# Fitting a nanobody to L-dopachrome isomerase

How does a binder cover an oily patch of protein while accommodating the charges around it? This site on L-dopachrome isomerase from Cucujiformia, a group of beetles, posed that problem: tyrosines, isoleucines and a phenylalanine shared the surface with lysines and an aspartate. Every structure and every effect on binding described here was computed, not measured.

Target sequence: MPYFCLETNVPDEKIPADLPAKLCEVMAESSAKPLDVCCASVTGGVKMSWGGNNEPAALATFVGLAAIGVIGVEENKKHTKAFTDYLTKSIGIRADRIYITFIDAKTSGLGSKGTTYHEIYGF

Starting nanobody: EVQLVESGGGLVQPGGSLTLSCAASGFLVSTYIMAWYRQAPGKKRELVAFITESGLTNYMDSVKGRFTISRDNAKNSVYLQMNSLRAEDTAVYYCAALYLSPFSLSWGQGTLVTVSS

Predicted structure:
Amino acid sequence: MPYFCLETNVPDEKIPADLPAKLCEVMAESSAKPLDVCCASVTGGVKMSWGGNNEPAALATFVGLAAIGVIGVEENKKHTKAFTDYLTKSIGIRADRIYITFIDAKTSGLGSKGTTYHEIYGF
Amino acid sequence: EVQLVESGGGLVQPGGSLTLSCAASGFLVSTYIMAWYRQAPGKKRELVAFITESGLTNYMDSVKGRFTISRDNAKNSVYLQMNSLRAEDTAVYYCAALYLSPFSLSWGQGTLVTVSS
């Protein structure tokens, strides 16, 4: 963990098949986390309107943990630049048509294997 | 095989100091979040401190300013410097390696710290 979810009106056929893997690479670098703890998903062809038009746009969510230094004021600036630069380059979305919402999930807000991260780690 | 071996526990008087060591084998401490936990008799195990892969540290409130976690990548080891020890710090101290996808946690066998007059 962290993880990144991208929705875009860019058609599926124009999205590189490896974009989720590349977003994990961007995330690992900007978060200083191992690649294999990163997860990303991409949904293309989403019906979107932004500013009254259907030009390329993206709505994204980045979820991480502030307690381990992934989420924060300065950290999110770094993430925003890294993801915006990559999405502009890879799928042609203008920087001013990308929203990224950052969420500090807390370990109590993350569940896996039938329990929470808080129950396992205690922080 | 992943192993964590704690050492440095013992009997110490209140106000004293101890350094706990955790030697790791089978993995690199630089690639995990490394932590110290403690368990007092009849109590649940609790987090004391952790250090992330990038060196960010975090401490429980009752030990802030008294305890310092550190990592030596060349020796593949993690340390807990405990100063100004109090009777309430008496516990078995455990080194742990934490991984967060989804989650994995490896424990050492623990080292006993007793703070008594």

Residues are numbered sequentially along each chain, not by an antibody scheme. In the starting model, the nanobody's third binding loop, CDR3, lay against target Tyr117, Ile120 and Tyr121, all in a helix. Its second loop, CDR2, reached target Lys33, Ile68 and Phe123. Each mutant was built from the best design so far and compared with it.

## 1. F103L

In the F103L mutant, the predicted interaction with the target was strengthened. In CDR3, Phe103 had rested against target Ser112, Lys113, Thr115, Tyr117, Ile120 and Tyr121. Leucine gave up the packing with Lys113 and Thr115 but kept the rest, while binder Leu100 newly reached target Lys33 and Ile68. A smaller hydrophobic side chain may have let the loop settle more comfortably. The mutation was carried forward.

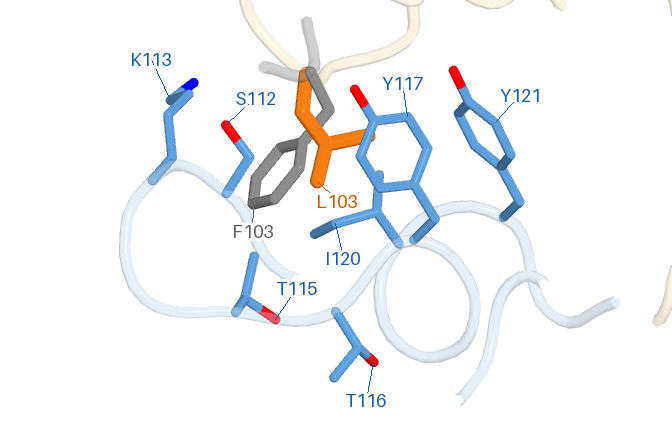
F103L, with the old side chain in gray, the new one in orange and target residues including Tyr117, Ile120 and Tyr121 in blue. Each close-up shows one of several predicted models, with close polar atoms joined by dashes; the text follows the consensus of the predictions, so the two can differ.

## 2. S101R

The computed outcome of S101R was an essentially unchanged complex. Serine and arginine both touched target Val37 from this CDR3 position, and the added positive charge formed no salt bridge with nearby target Asp36. Serine stayed.

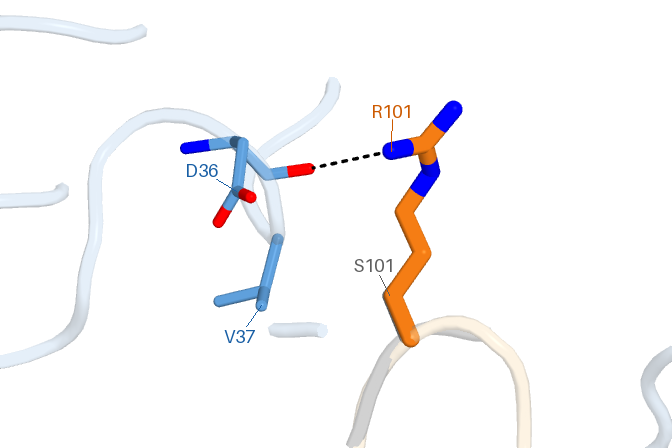
S101R beside target Asp36 and Val37.

## 3. I33L, L98I and L103I

With I33L, L98I and L103I, the modelled association deteriorated. In CDR1, Leu33 still met target Ile68. In CDR3, Ile98 kept target Tyr121 but lost Phe123, and Ile103 traded target Ile120 for Lys113. Leucine and isoleucine differ only in where they branch, so shape probably mattered, although no single mutation could be blamed. None was kept.

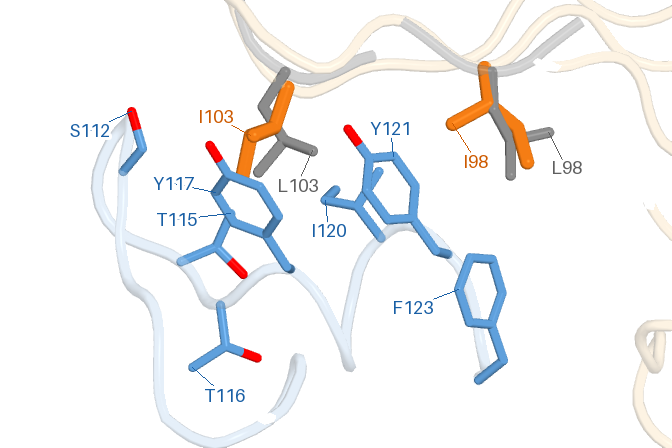
L103I and L98I among target residues including Tyr117, Ile120, Tyr121 and Phe123.

## 4. F50R

Introducing F50R was predicted to lower binding. In CDR2, Phe50 had lain against target Ile68 and Phe123. Arginine kept Phe123 and hydrogen-bonded to the backbone of target Ala67, but both it and binder Leu56 lost Ile68. The new bond apparently did not repay the cost of placing a charge on this oily surface, and the mutant was dropped.

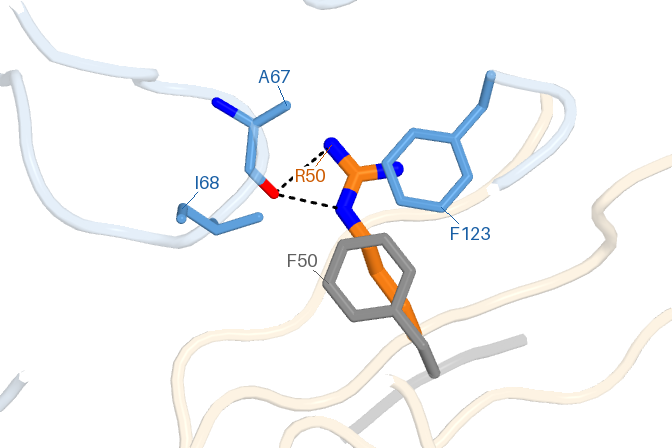
F50R near target Ala67, Ile68 and Phe123.

## 5. F50Q, N58E and L103Y

Together, F50Q, N58E and L103Y strongly disfavored complex formation in the prediction. Beforehand, binder Phe50 had covered target Ile68 and Phe123, binder Asn58 had grazed target Ala67, and binder Leu103 had sat against the helix. The mutant could not be placed reliably on the target, so there were no new contacts to interpret. All three mutations were discarded.

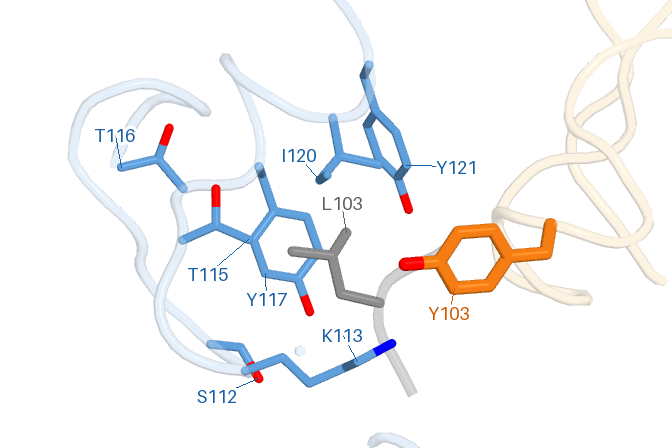
L103Y, with the mutant laid onto the earlier design's pose, near target Ser112, Tyr117, Ile120 and Tyr121.

## 6. F50V

In the F50V mutant, the computed interaction was weakened. Valine reached neither target Ile68 nor Phe123 and only brushed Ala67. Binder Leu100 also lost its backbone hydrogen bond to target Tyr117. Valine is hydrophobic, but it was probably too short to stand in for the ring. Phe50 remained.

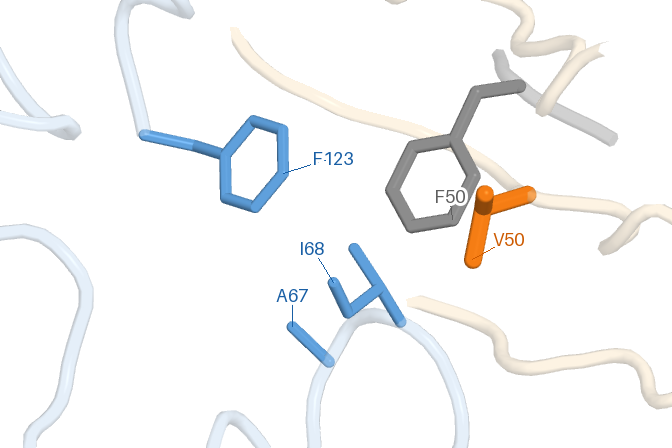
F50V with target Ala67, Ile68 and Phe123.

## 7. L105V

The predicted outcome of L105V was a more stable complex. In the best design so far, Leu105 of CDR3 had touched only target Ile120, whereas valine met both Ile120 and Tyr121. The compact side chain seemed to sit more snugly against the helix. L105V joined F103L in the design.

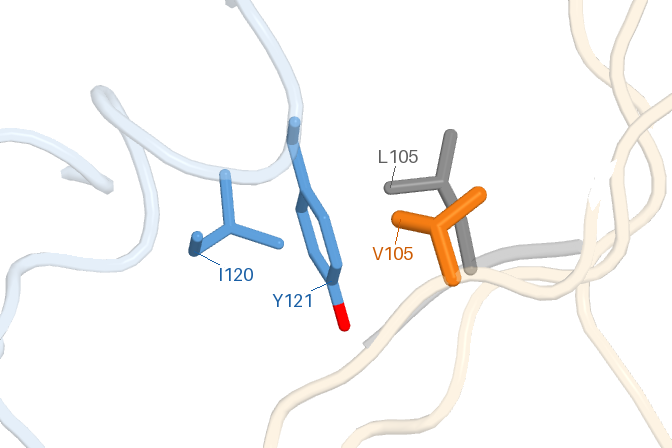
L105V against target Ile120 and Tyr121.

## 8. F50L

With F50L, the modelled association seemed to hold. Leucine let go of target Ile68 but kept Phe123, and binder Leu56 shifted from target Ile68 to Gly69. The losses elsewhere matched those seen with valine, which suggested that a nonpolar side chain long enough to reach Phe123 was what counted. With no clear gain, the mutant was not adopted.

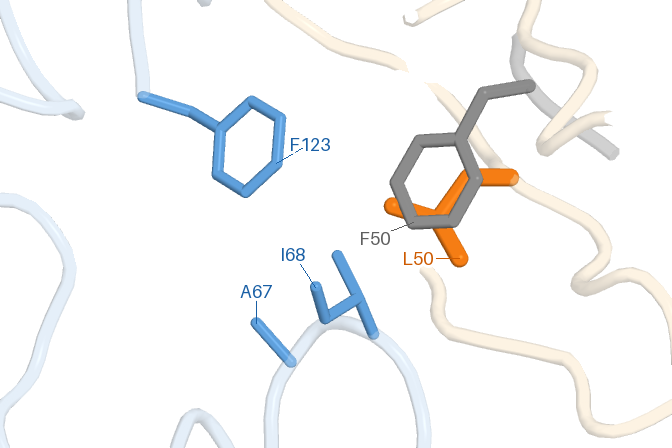
F50L beside target Ala67, Ile68 and Phe123.

## 9. S101E

Introducing S101E lowered predicted binding. Glutamate touched target Val37 just as serine had, but binder Leu103 lost its backbone hydrogen bond to target Lys113. Since the larger arginine had been tolerated, repulsion from target Asp36 was a likelier cause than bulk. Serine was retained.

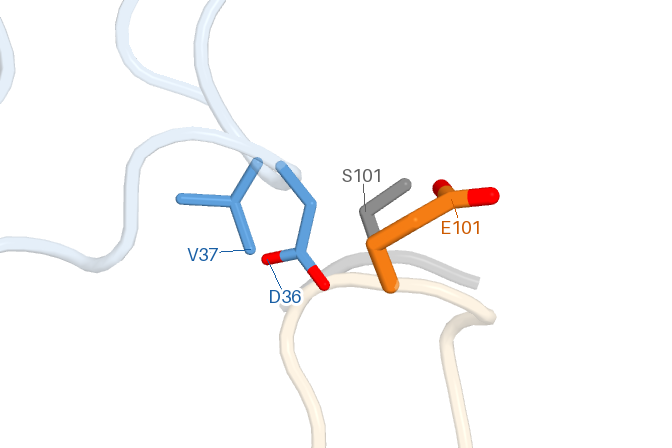
S101E next to target Asp36 and Val37.

## 10. L103Y

L103Y was predicted to strongly disfavor complex formation. Tyrosine kept leucine's partners, added packing with target Lys113 and Thr115, and hydrogen-bonded to the backbone of Ser112. Elsewhere the picture was mixed: binder Tyr99 gained target Asp36 and Val37, but binder Leu98 lost target Phe123, and binder Leu100 lost target Lys33 and Val37.

The contacts alone did not explain so large a drop. Phenylalanine had also done less well than leucine here, so a ring may have displaced the rest of the loop. Leu103 stayed.

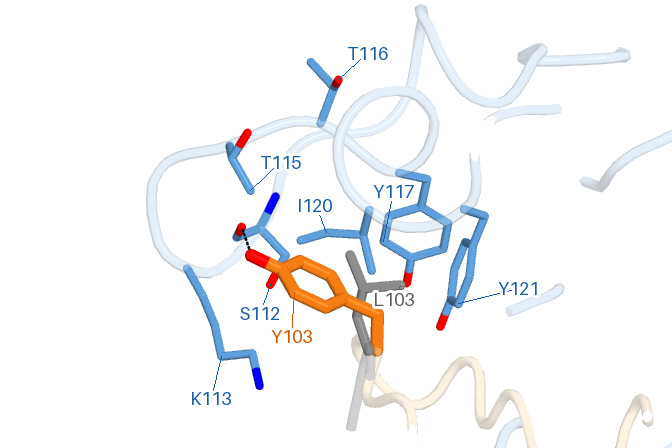
L103Y among target residues including Ser112, Lys113, Thr115 and Tyr117.

## 11. E53F

In the E53F mutant, the modelled interaction was weakened. Glu53 in CDR2 had both leaned on target Lys33 and formed a salt bridge with it. Phenylalanine preserved the packing but could not pair with the charge, which probably accounted for the loss. Glutamate was kept.

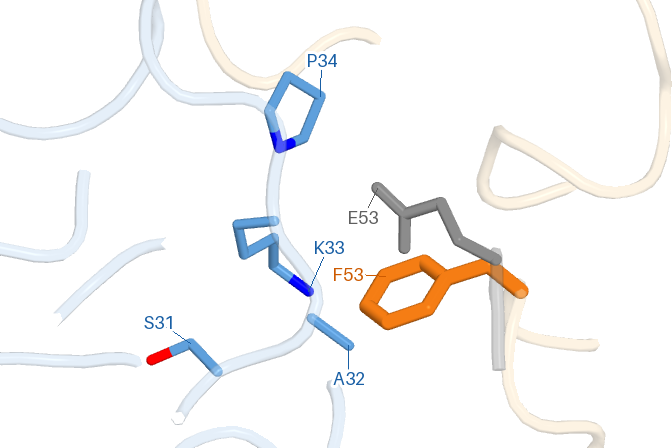
E53F near target Ala32, Lys33 and Pro34.

## 12. L98G

The computed outcome of L98G was a greatly destabilized complex. Binder Leu98 had bridged target Tyr121 and Phe123, and without it no dependable binding arrangement emerged. Glycine removes the side chain and loosens the backbone, so both lost packing and a floppier CDR3 were plausible causes. The mutation was rejected.

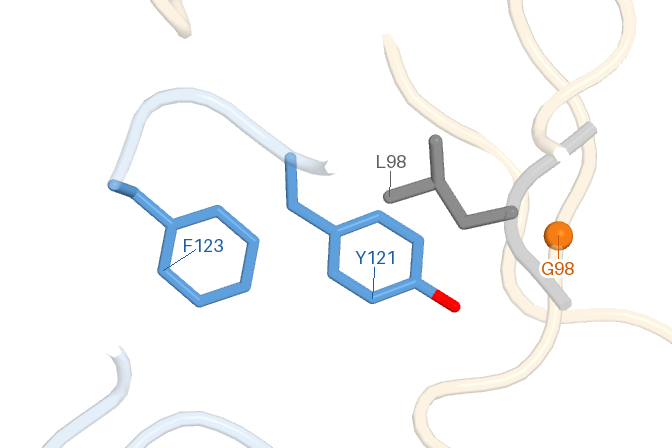
L98G beside target Tyr121 and Phe123.

## 13. F50L, S54D and P102E

With F50L, S54D and P102E, the predicted association improved. Binder Leu50 again kept target Phe123 and released Ile68. In CDR2, Asp54 rested against target Ala32, where serine had made no lasting contact, and Asn58 gained a hydrogen bond to the backbone of target Ala67. In CDR3, Glu102 only skimmed target Lys113, as proline had.

F50L alone had been neutral, so the gain presumably involved one or both new acidic residues. They may have complemented target Lys33 and Lys113, though neither formed a salt bridge. All three mutations were carried forward.

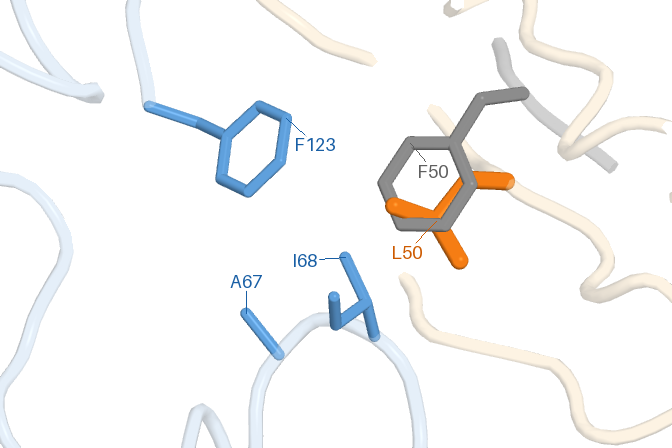
F50L with target Ala67, Ile68 and Phe123.

## 14. L50F, Y99S and E102D

Introducing L50F, Y99S and E102D lowered computed binding. Binder Phe50 regained target Ile68, binder Ser99 kept the backbone hydrogen bond to target Tyr121, and binder Asp102 made one to target Lys113. However, binder Leu100 lost target Ile68, and binder Leu103 lost target Ile120. That lost CDR3 packing may have outweighed the gains, but the mutations' effects could not be separated. None was retained.

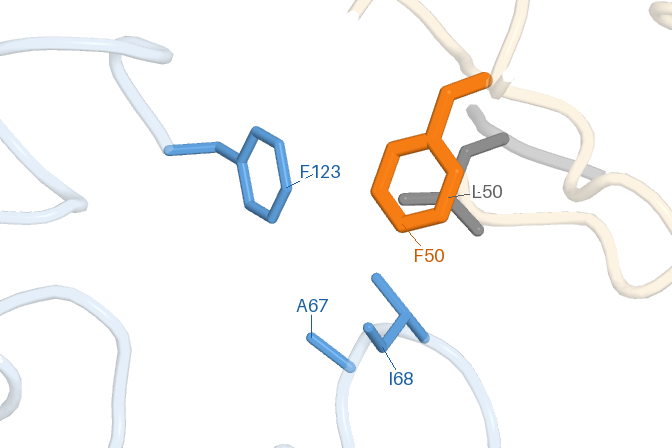
L50F near target Ala67, Ile68 and Phe123.

## 15. E53V, L98W and S101K

The combination of E53V, L98W and S101K strongly disfavored complex formation in the model. Binder Val53 lost the salt bridge to target Lys33, while binder Lys101 replaced serine's hydrogen bond to target Asp36 with a salt bridge. Binder Trp98 extended to target Ile68, and binder Leu100 lost that contact. The missing Lys33 pairing echoed E53F, and tryptophan may have crowded its neighbor, but neither effect was isolated here. The mutant was set aside.

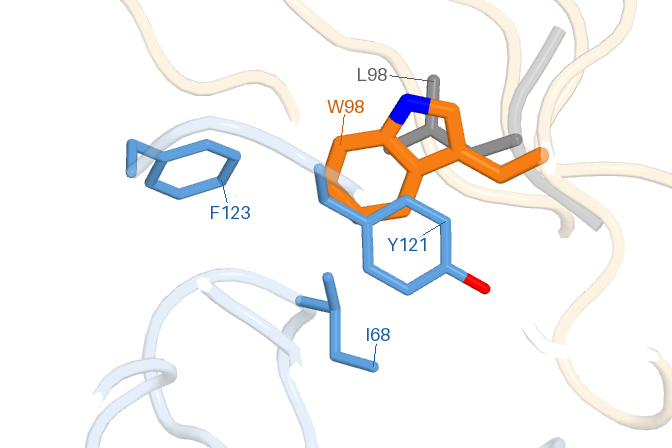
L98W among target Ile68, Tyr121 and Phe123.

## 16. L100F

In the L100F mutant, the predicted interaction was greatly weakened. Leu100 of CDR3 had spanned target Lys33, Ile68 and Tyr121. Phenylalanine exchanged Lys33 for Tyr117, and binder Ser101 and Ser104 gained backbone hydrogen bonds to the target. These contacts did not account for the size of the loss, though a rigid ring may have fitted the space poorly. Leucine stayed.

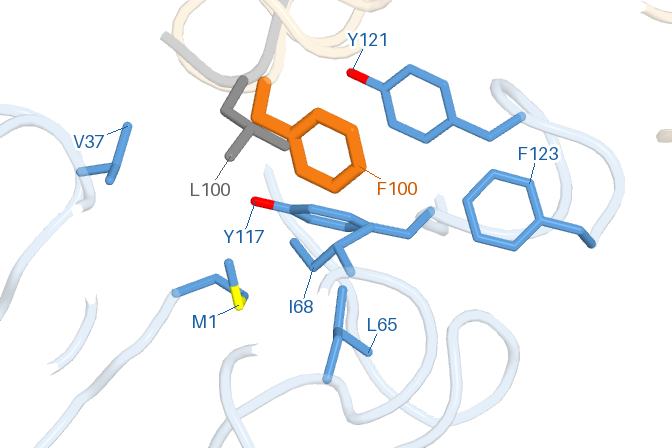
L100F among target residues including Val37, Ile68, Tyr117 and Tyr121.

## 17. Y99I

The modelled outcome of Y99I was a complex about as stable as before. This CDR3 residue hydrogen-bonded to target Tyr121 through its backbone, which isoleucine could do as well, and binder Ser104 gained a similar bond. The tyrosine ring appeared to add little at this stage. The mutation was not adopted.

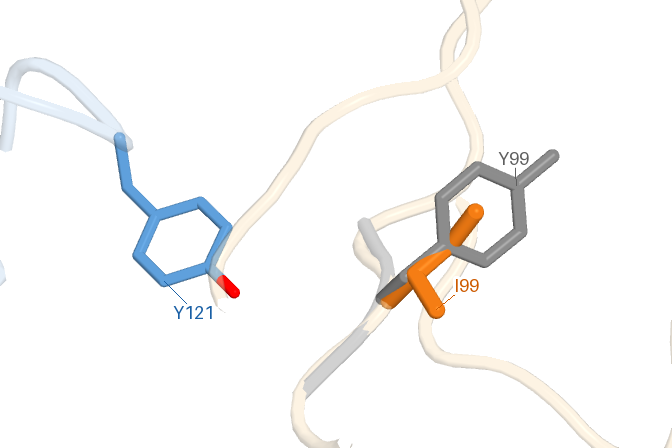
Y99I beside target Tyr121.

## The resulting design

The best design overall was mutant 13, which carried F50L, S54D, P102E, F103L and L105V. Its predicted binding was far better than that of the starting nanobody, and its interface was modelled with confidence.

Final sequence: EVQLVESGGGLVQPGGSLTLSCAASGFLVSTYIMAWYRQAPGKKRELVALITEDGLTNYMDSVKGRFTISRDNAKNSVYLQMNSLRAEDTAVYYCAALYLSELSVSWGQGTLVTVSS

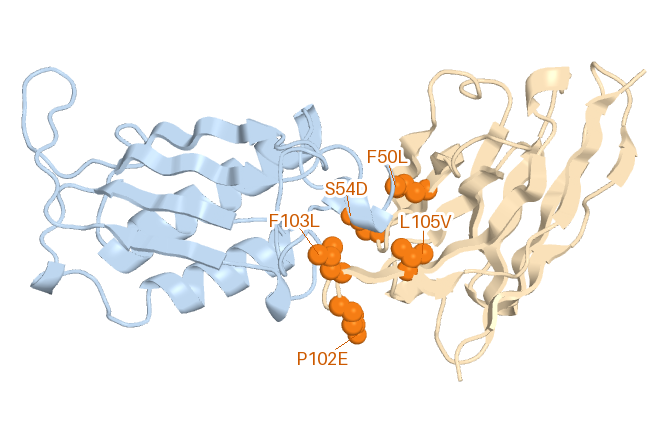
The whole final complex, with the target in pale blue, the binder in pale orange and the side chains that differ from the start as orange spheres.

## What this target wants from a binder

The predictions favored moderately sized aliphatic side chains against the target's aromatic surface. Binder Leu98, Leu100 and Leu103, with the smaller Val105, together covered target Ile68, Tyr117, Ile120, Tyr121 and Phe123. Binder position 50 did best with a nonpolar residue long enough to reach Phe123, either leucine or phenylalanine. Position 99 worked through its backbone and accepted isoleucine as well as tyrosine.

Around that core, the predictions favored complementary charge. Binder Glu53 paired with target Lys33, and acidic residues at binder positions 54 and 102 belonged to a favorable combination. Position 101, beside target Asp36, tolerated serine or arginine.

The binder changes to avoid were aromatic rings at 100 and 103, glycine at 98, valine or arginine at 50, glutamate at 101 and loss of the acid at 53. Several larger side chains made extra contacts in mutants that still fared worse, so the fit of the whole loop seemed a better guide to predicted binding than the reach of any one residue.